A nanobody against the toxin RelE

The target is the addiction module toxin RelE from the Microgenomates group.

Target sequence: MFRISISPEAKSQLKSIKKRHQNAIKIVIDDLKENPYLGKPLGRELTGKYSYRVGIYRIIYKINKKDKTVQILTAGHRSSVYN

Starting nanobody, numbered sequentially along the chain like the target: QVQLQESGGGLVQAGGSLRLSCAASERTSSRYNMGWFRQGPGKEREFAAAIFGSRGSTYYADSVKGRFTISRDNDKNTVYLQMNSLKPDDTAVYYCAAGRGYFGPYKDLGSEPDYWGQGTQVTVSS

Backbone model:
Amino acid sequence: MFRISISPEAKSQLKSIKKRHQNAIKIVIDDLKENPYLGKPLGRELTGKYSYRVGIYRIIYKINKKDKTVQILTAGHRSSVYN
Amino acid sequence: QVQLQESGGGLVQAGGSLRLSCAASERTSSRYNMGWFRQGPGKEREFAAAIFGSRGSTYYADSVKGRFTISRDNDKNTVYLQMNSLKPDDTAVYYCAAGRGYFGPYKDLGSEPDYWGQGTQVTVSS
């Protein structure tokens, strides 16, 4: 089971999201502990990162296999995490 | 591509029970979230139940909580929906669904499964 590390920026972004949408995102984050490869691997300038879709939101993260840690980098509206 | 095939629909009297099955064409337990949506006559398709992650965490729409139970048999690549205490309002086409992303009851979230079954009709007579 992987550990979850949430960046200060991602924590702040999560707090600005509607409570019920936060609940959906927390479900996804909990699932990443069991299988961090549920997300889509990203390419180009985001190579090495993953994206997990939660409706209009995206969770961007990295997987550290050596430390067995999922590093949550950003969590926000799909229009802002790629732009 | 994941192919999904529902079975177990039919006609049942109010207060009765029915168990739906959804067979997946490939192993889904570690790669996909699985669930059920339904569409009643003249209504939009709505979320009913989901089973997420390898732990099998379950989530239900308020309208079915306590009456429906979703479960998964990983060895058979099959998801079940046990429906108890059925009401005429439960009459709908029930769709099995799968996705790599979240899907659930919050319509303003805009979430949607990646794959759908063909649907199975459930009719609850009064």
């Amino acid at each position: 089971m992987f550990r979850i590390s949430i960046s200060p920026e991602a924590k702040s972004q999560l707090k600005s999201i509607k409570k019920r949408h936060q609940n959906a995102i927390k479900i996804v984050i909990d699932d990443l502990k069991e299988n961090p490869y549920l997300g889509k691997p990203l390419g180009r300038e985001l190579t090495g990162k993953y994206s997990y879709r939660v409706g209009i939101y995206r969770i961007i993260y990295k997987i550290n296999k050596k430390d067995k840690t999922v590093q949550i980098l950003t969590a926000g509206h799909r229009s802002s995490v790629y732009n | 591509q994941v192919q999904l095939q529902e079975s177990g629909g039919g006609l049942v009297q109010a207060g009765g029970s029915l168990r739906l099955s959804c067979a997946a064409s490939e192993r889904t337990s570690s790669r996909y979230n699985m669930g059920w949506f339904r569409q009643g006559p003249g209504k939009e398709r709505e979320f009913a139940a989901a089973i997420f992650g390898s732990r099998g965490s379950t989530y239900y729409a308020d309208s079915v909580k306590g009456r429906f139970t979703i479960s998964r048999d990983n060895d058979k690549n099959t998801v079940y929906l046990q429906m108890n205490s059925l009401k005429p309002d439960d009459t709908a086409v029930y769709y099995c669904a799968a996705g790599r992303g979240y899907f659930g009851p919050y319509k303003d979230l805009g979430s949607e499964p990646d794959y759908w079954g063909q649907g199975t009709q459930v009719t609850v007579s009064s």

All structures and outcomes here are computed predictions about the binding interface, not measurements.

The first mutant carries D108G in the binder's CDR3 loop, and the short version is that it likely binds worse. The original aspartate forms salt bridges with the target's K18 and R20 and a hydrogen bond with its H21. Glycine has no side chain to offer any of them, and the mutant cannot be placed on the target with confidence. The acid may be an anchor for this basic patch, although the extra flexibility of glycine could also matter.

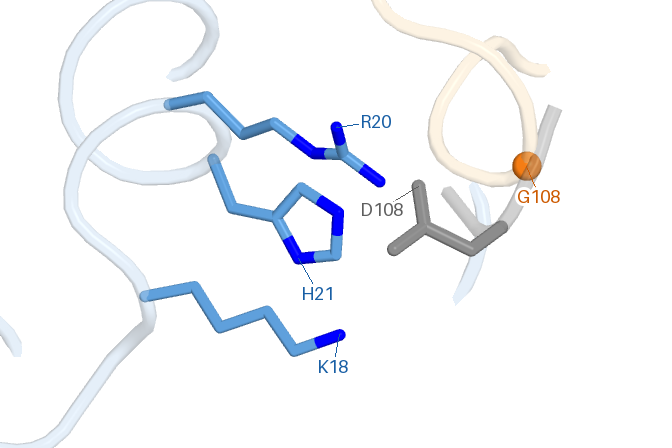
D108G is laid onto the earlier design's pose near the target's K18, R20 and H21, with the old side chain in gray, the new residue in orange and the target's residues in blue. In every panel, a dashed line is a polar contact in that particular model; only those that persist from model to model count as bonds in the text.

With L109N, at the next position in CDR3, interaction with the target is predicted to be disfavoured. The leucine rests against the target's H21, V54 and Y57, while its backbone hydrogen-bonds to the backbone of the target's I56. The asparagine mutant has no reliable pose, so its contacts are unknown. Asparagine is close to leucine in size but polar, and it probably makes a poor substitute on this largely nonpolar surface.

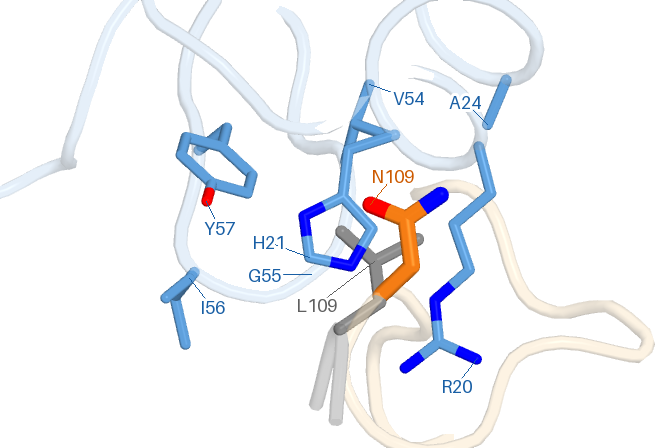
L109N is shown with the target's R20, H21, A24, V54, G55, I56 and Y57.

The binder with Y102S, also in CDR3, is expected to underperform the best design so far, which is still the starting sequence. The tyrosine lies against the target's hydrophobic A24, V28 and V54, and its backbone pairs with that of the target's R53. Serine keeps a hydroxyl but gives up the ring, and the modelled binding mode becomes uncertain. It is presumably too small to cover the patch.

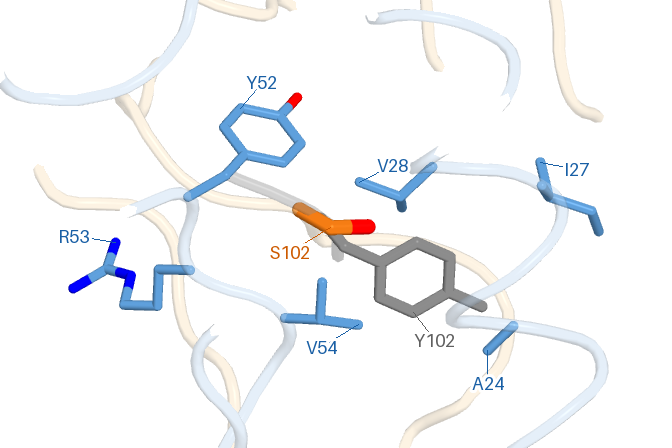
Y102S is shown with the target's A24, I27, V28, Y52, R53 and V54.

Swapping in L109Y is predicted to leave the nanobody a weaker binder. Tyrosine offers plenty of surface for the target's H21, V54 and Y57, where the leucine sits, yet no trustworthy pose emerges. A long, rigid ring may not fit the space. Together with the asparagine mutant, this suggests that the site selects for shape as well as nonpolar character.

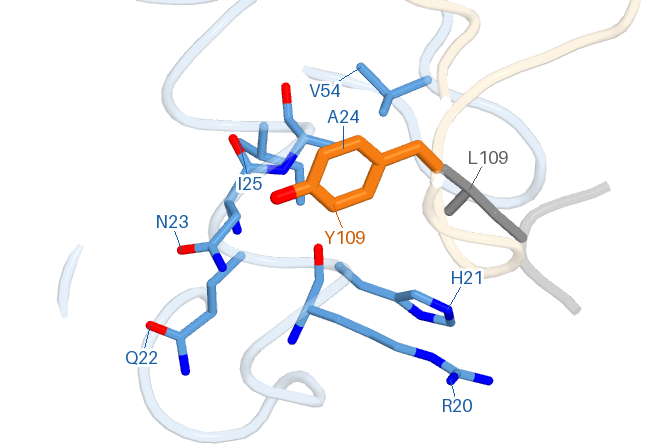
L109Y is laid onto the earlier design's pose, with the target's R20, H21, Q22, N23, A24, I25 and V54.

For Y102D, the model points to impaired binding. A short, charged side chain replaces the ring that covers the target's A24, V28 and V54, and the binder's placement is again in doubt. Burying a carboxylate costs it its surrounding water, and these hydrocarbon side chains would offer nothing in return.

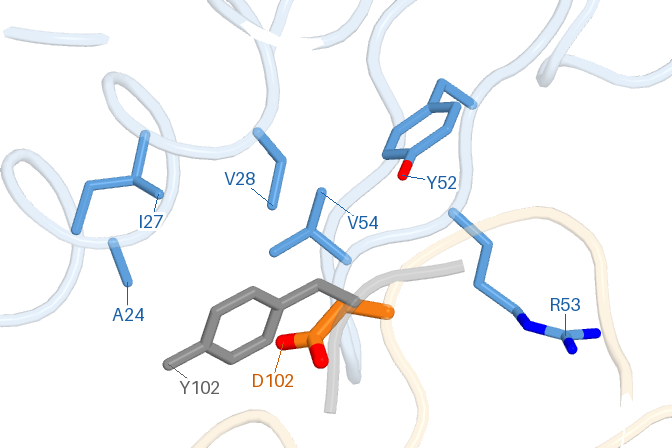
Y102D is shown with the target's A24, I27, V28, Y52, R53 and V54.

The Y102K mutant is a predicted regression from the best design so far. Lysine brings more length and the opposite charge, but it too yields no dependable pose. With a small polar residue, an acid and a base all faring poorly, the likeliest common cause is loss of the broad ring against the target's hydrophobic patch. The binder keeps Y102.

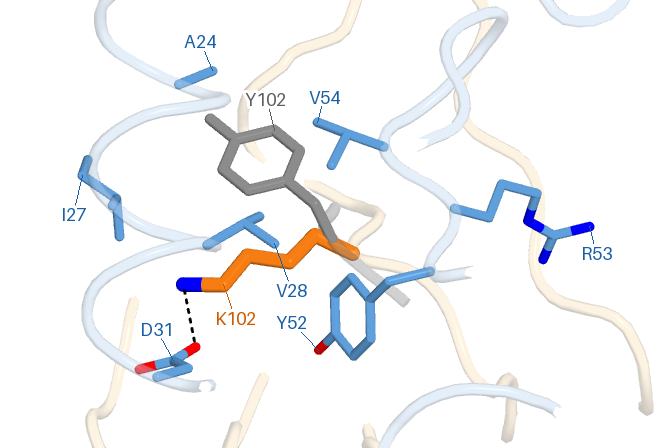
Y102K is shown with the target's A24, I27, V28, D31, Y52, R53 and V54.

For G101Y in CDR3, the short version is likely far better binding. The glycine only grazes the target's Y52 and R53, whereas the tyrosine settles against both. An aromatic ring suits another aromatic ring and the long side chain of arginine, so the gain plausibly comes from covering surface that was left unused. The binder's neighbouring Y102 also adjusts, trading its backbone hydrogen bond with the target's R53 for one with Y52. This mutant becomes the best design so far.

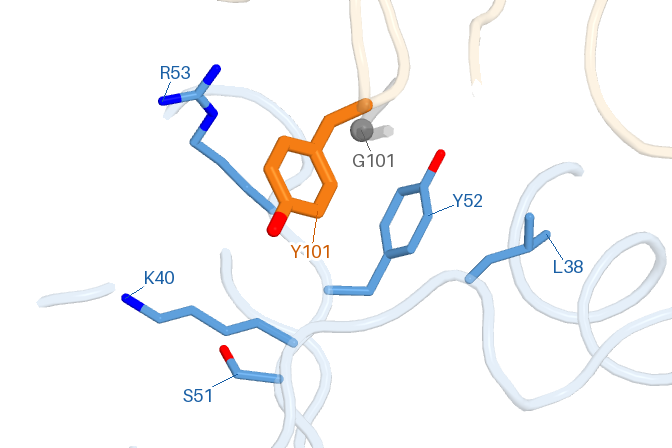
G101Y is shown with the target's L38, K40, S51, Y52 and R53.

When G53N is added in CDR2, interaction with the target is predicted to be favoured. The glycine lies just within reach of the target's D31, and the asparagine brushes both D31 and L38. Neither residue makes a firm contact, so the interface does not clearly explain the gain. An effect on the shape of the loop is possible. The replacement is carried forward with G101Y.

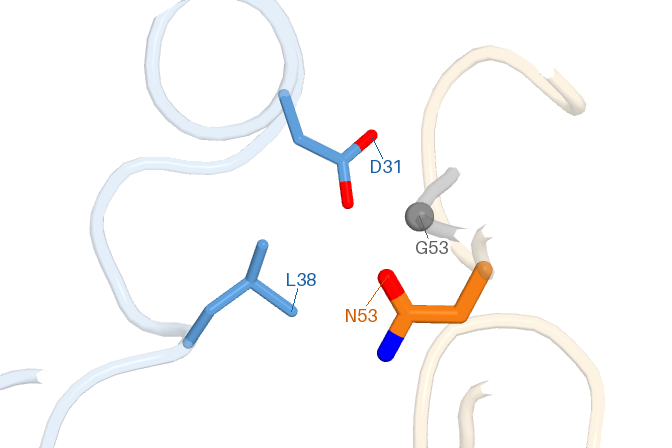
G53N is shown with the target's D31 and L38.

The binder with S30P, in CDR1, is expected to roughly match the best design so far. In the starting design, the serine's backbone hydrogen-bonds to the target's N35, but by this stage it has no consistent contact. Proline makes only glancing contact with the target's N35 and L38. There seems to be little to gain or lose at this edge of the interface, and the serine stays.

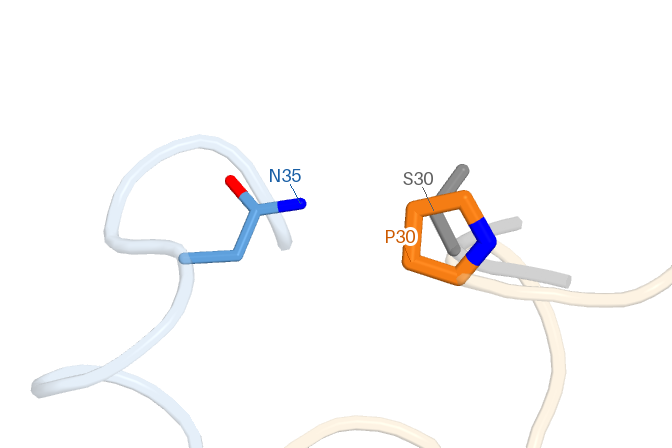
S30P is shown with the target's N35.

Swapping in S111Y, in CDR3, is predicted to make a much weaker binder. Serine and tyrosine alike only skim the target's G55, so the ring finds no useful surface. Meanwhile, the binder's D114 loses its salt bridge with the target's R53. The added bulk may shift this end of the loop, breaking an existing interaction without supplying another. S111 is retained.

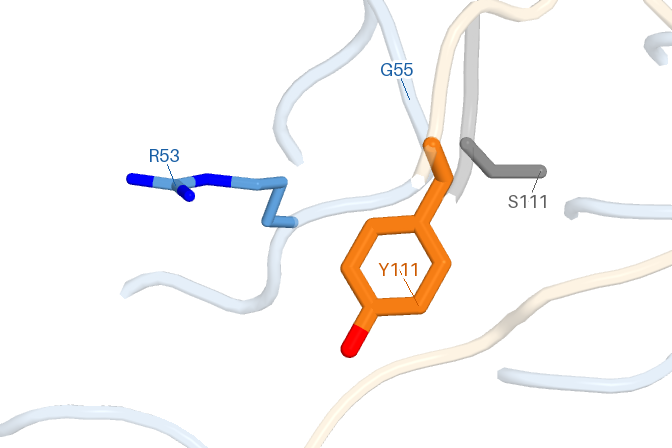
S111Y is shown with the target's R53 and G55.

For Y59V in CDR2, the model indicates improved binding. The tyrosine rests on the target's I27 in the starting design, but has only marginal contact with it in the best design so far. The valine's contact is just as faint, which leaves the improvement unexplained, though the large ring is evidently dispensable here. Y59V joins G53N and G101Y in the best design so far.

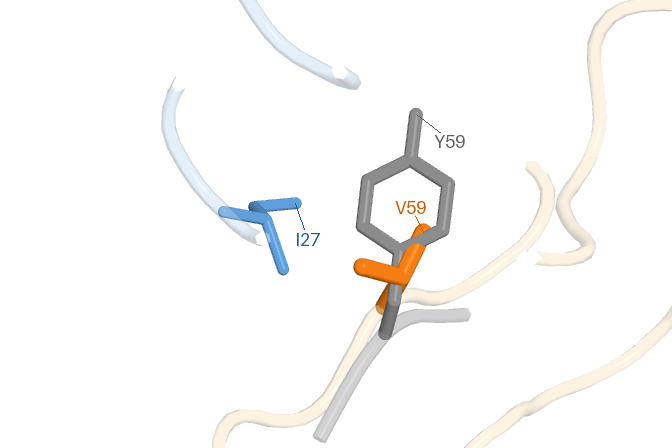
Y59V is shown with the target's I27.

The G110Y mutant, in CDR3, is computed to be a large step back. Like the glycine, the tyrosine hardly meets the target's G55. The binder's S57 gains contact with the target's I27, but the adjacent L109 loses its backbone hydrogen bond to the target's I56. Glycine allows backbone angles that other residues resist, and it may be needed to hold L109 in position. The glycine is kept.

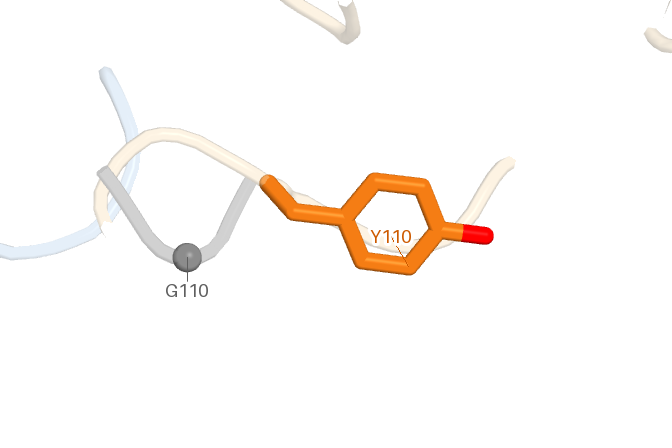
G110Y is shown alone, with no target residue close enough to be drawn.

For R55K in CDR2, the short version is likely little or no change in binding. In the best design so far, the arginine lies along the target's M1, D30 and E34, and its backbone hydrogen-bonds to the target's D31. Lysine keeps that bond and exchanges the packing for a salt bridge with D30. Either long, positive side chain appears to suit this acidic stretch of helix. With no clear gain, the arginine remains.

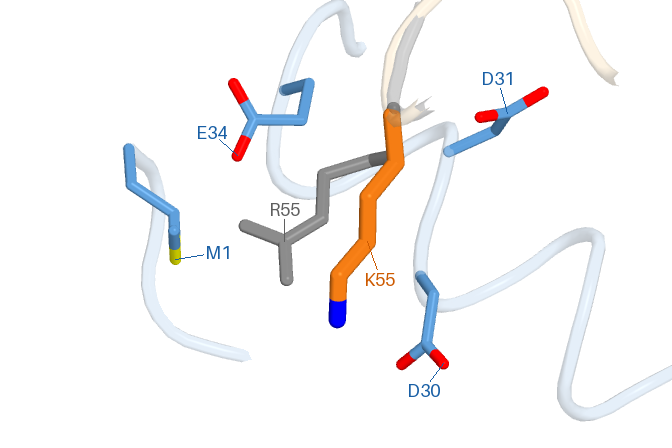
R55K is shown with the target's M1, D30, D31 and E34.

With R55Q, interaction with the target is predicted to be strongly disfavoured. Glutamine gives up the arginine's packing and backbone hydrogen bond, retaining only a faint contact with the target's E34. New contacts elsewhere do not compensate: the binder's S54 hydrogen-bonds to the target's D31, and its Y102 and Y106 reach the target's I27 and H21, respectively. Since lysine is tolerated and the shorter, neutral glutamine is not, positive charge and reach are probably what count. R55 stays.

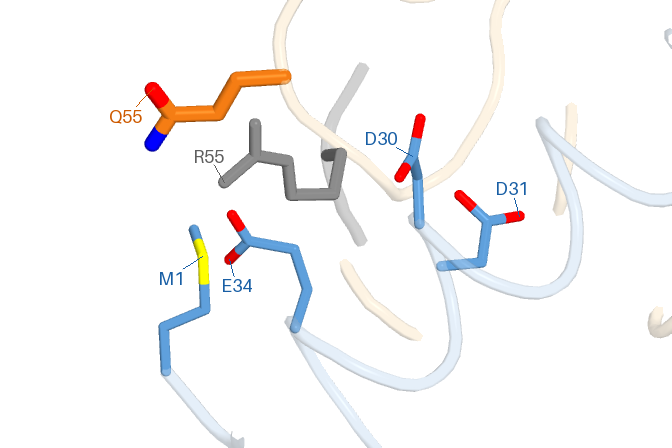
R55Q is shown with the target's M1, D30, D31 and E34.

The binder with D108N is expected to fall far short of the best design so far. Asparagine has nearly the shape of aspartate but no charge, and both the salt bridges to the target's K18 and R20 and the hydrogen bond to its H21 disappear. Its backbone pairs instead with that of the target's I56, and the binder's L109 gains contact with the target's A24. Over in CDR2, R55 loses its hold on the target's M1, D31 and E34. Glycine and asparagine both remove the negative charge, which argues that the charge itself matters. D108 is retained.

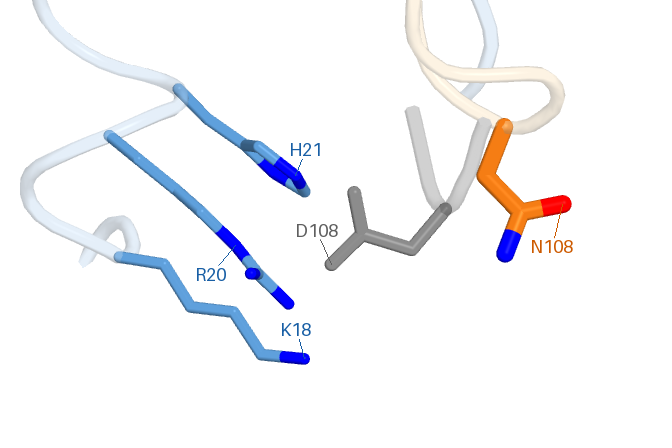
D108N is shown with the target's K18, R20 and H21.

Swapping in Y106R, in CDR3, is predicted to leave a far weaker binder. The tyrosine lies against the target's R20. Arginine contacts both R20 and H21, but brings its own positive charge close to that of R20, and repulsion is a likely cause of the decline. Although the binder's Y102 gains contact with the target's I27, its S54 and R55 lose their backbone hydrogen bonds to the target's D31, and R55 leaves the target's M1. The tyrosine is kept.

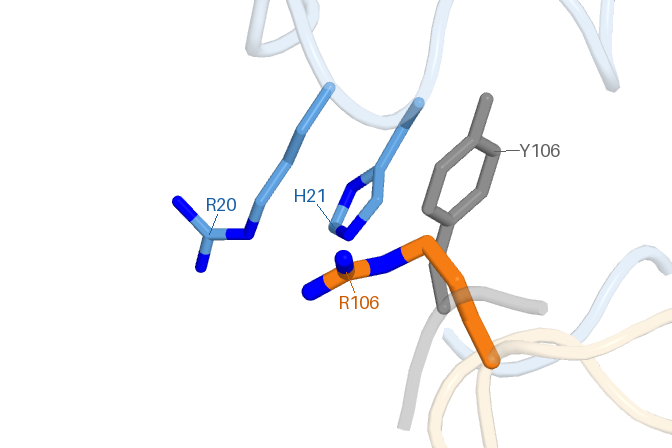
Y106R is shown with the target's R20 and H21.

For L109V, the model gives severely impaired binding. Valine still meets the target's H21 and Y57 and picks up A24, but loses the contact with V54 and the backbone hydrogen bond to I56. The binder's D108 takes over the bond to I56 and loses its salt bridge with the target's R20. Farther away, the binder's R55 loses its backbone bond to the target's D31, while S54 gains a hydrogen bond to D31 and Y102 contacts the target's I27. The shorter side chain seems to reseat the loop. Given that asparagine and tyrosine also fare worse, leucine's particular length and shape appear to matter, and it stays.

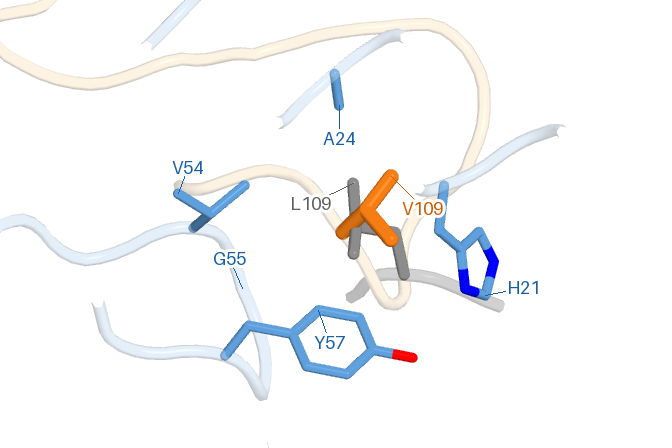
L109V is shown with the target's H21, A24, V54, G55 and Y57.

The best design overall combines G53N, Y59V and G101Y. It is predicted to bind far better than the starting nanobody, and its interface is modelled with confidence.

Final sequence: QVQLQESGGGLVQAGGSLRLSCAASERTSSRYNMGWFRQGPGKEREFAAAIFNSRGSTVYADSVKGRFTISRDNDKNTVYLQMNSLKPDDTAVYYCAAGRYYFGPYKDLGSEPDYWGQGTQVTVSS

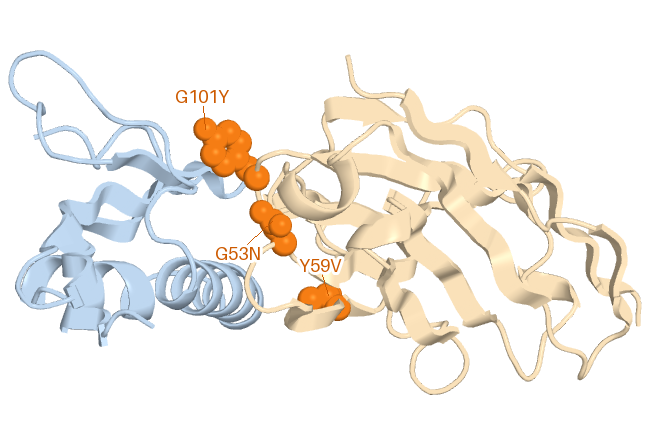
The whole final complex is shown with the target in pale blue, the binder in pale orange and the side chains that differ from the start as orange spheres.

The predictions favour a binder whose CDR3 carries most of the interface. They call for an aromatic ring at 101 against the target's Y52 and R53, tyrosine at 102 over its A24, V28 and V54, and leucine at 109 against its H21, V54 and Y57. The target's basic patch at K18, R20 and H21 is best served by aspartate at 108 and a neutral ring at 106, while the acidic stretch from D30 to E34 prefers arginine or lysine at 55 in CDR2. Asparagine at 53 and valine at 59 are also favoured, for reasons the contacts leave open. The binder's N33, F52 and D114 engage the target's Y52, I27 and R53, respectively, but no replacement tests them.

The same predictions argue against removing the charge at 55 or 108, placing a positive charge beside the target's R20, putting small or charged residues at 102, and changing the size or polarity of L109. They also discourage bulk at 110 and 111, where a ring finds nothing to rest on and nearby bonds to the target are lost.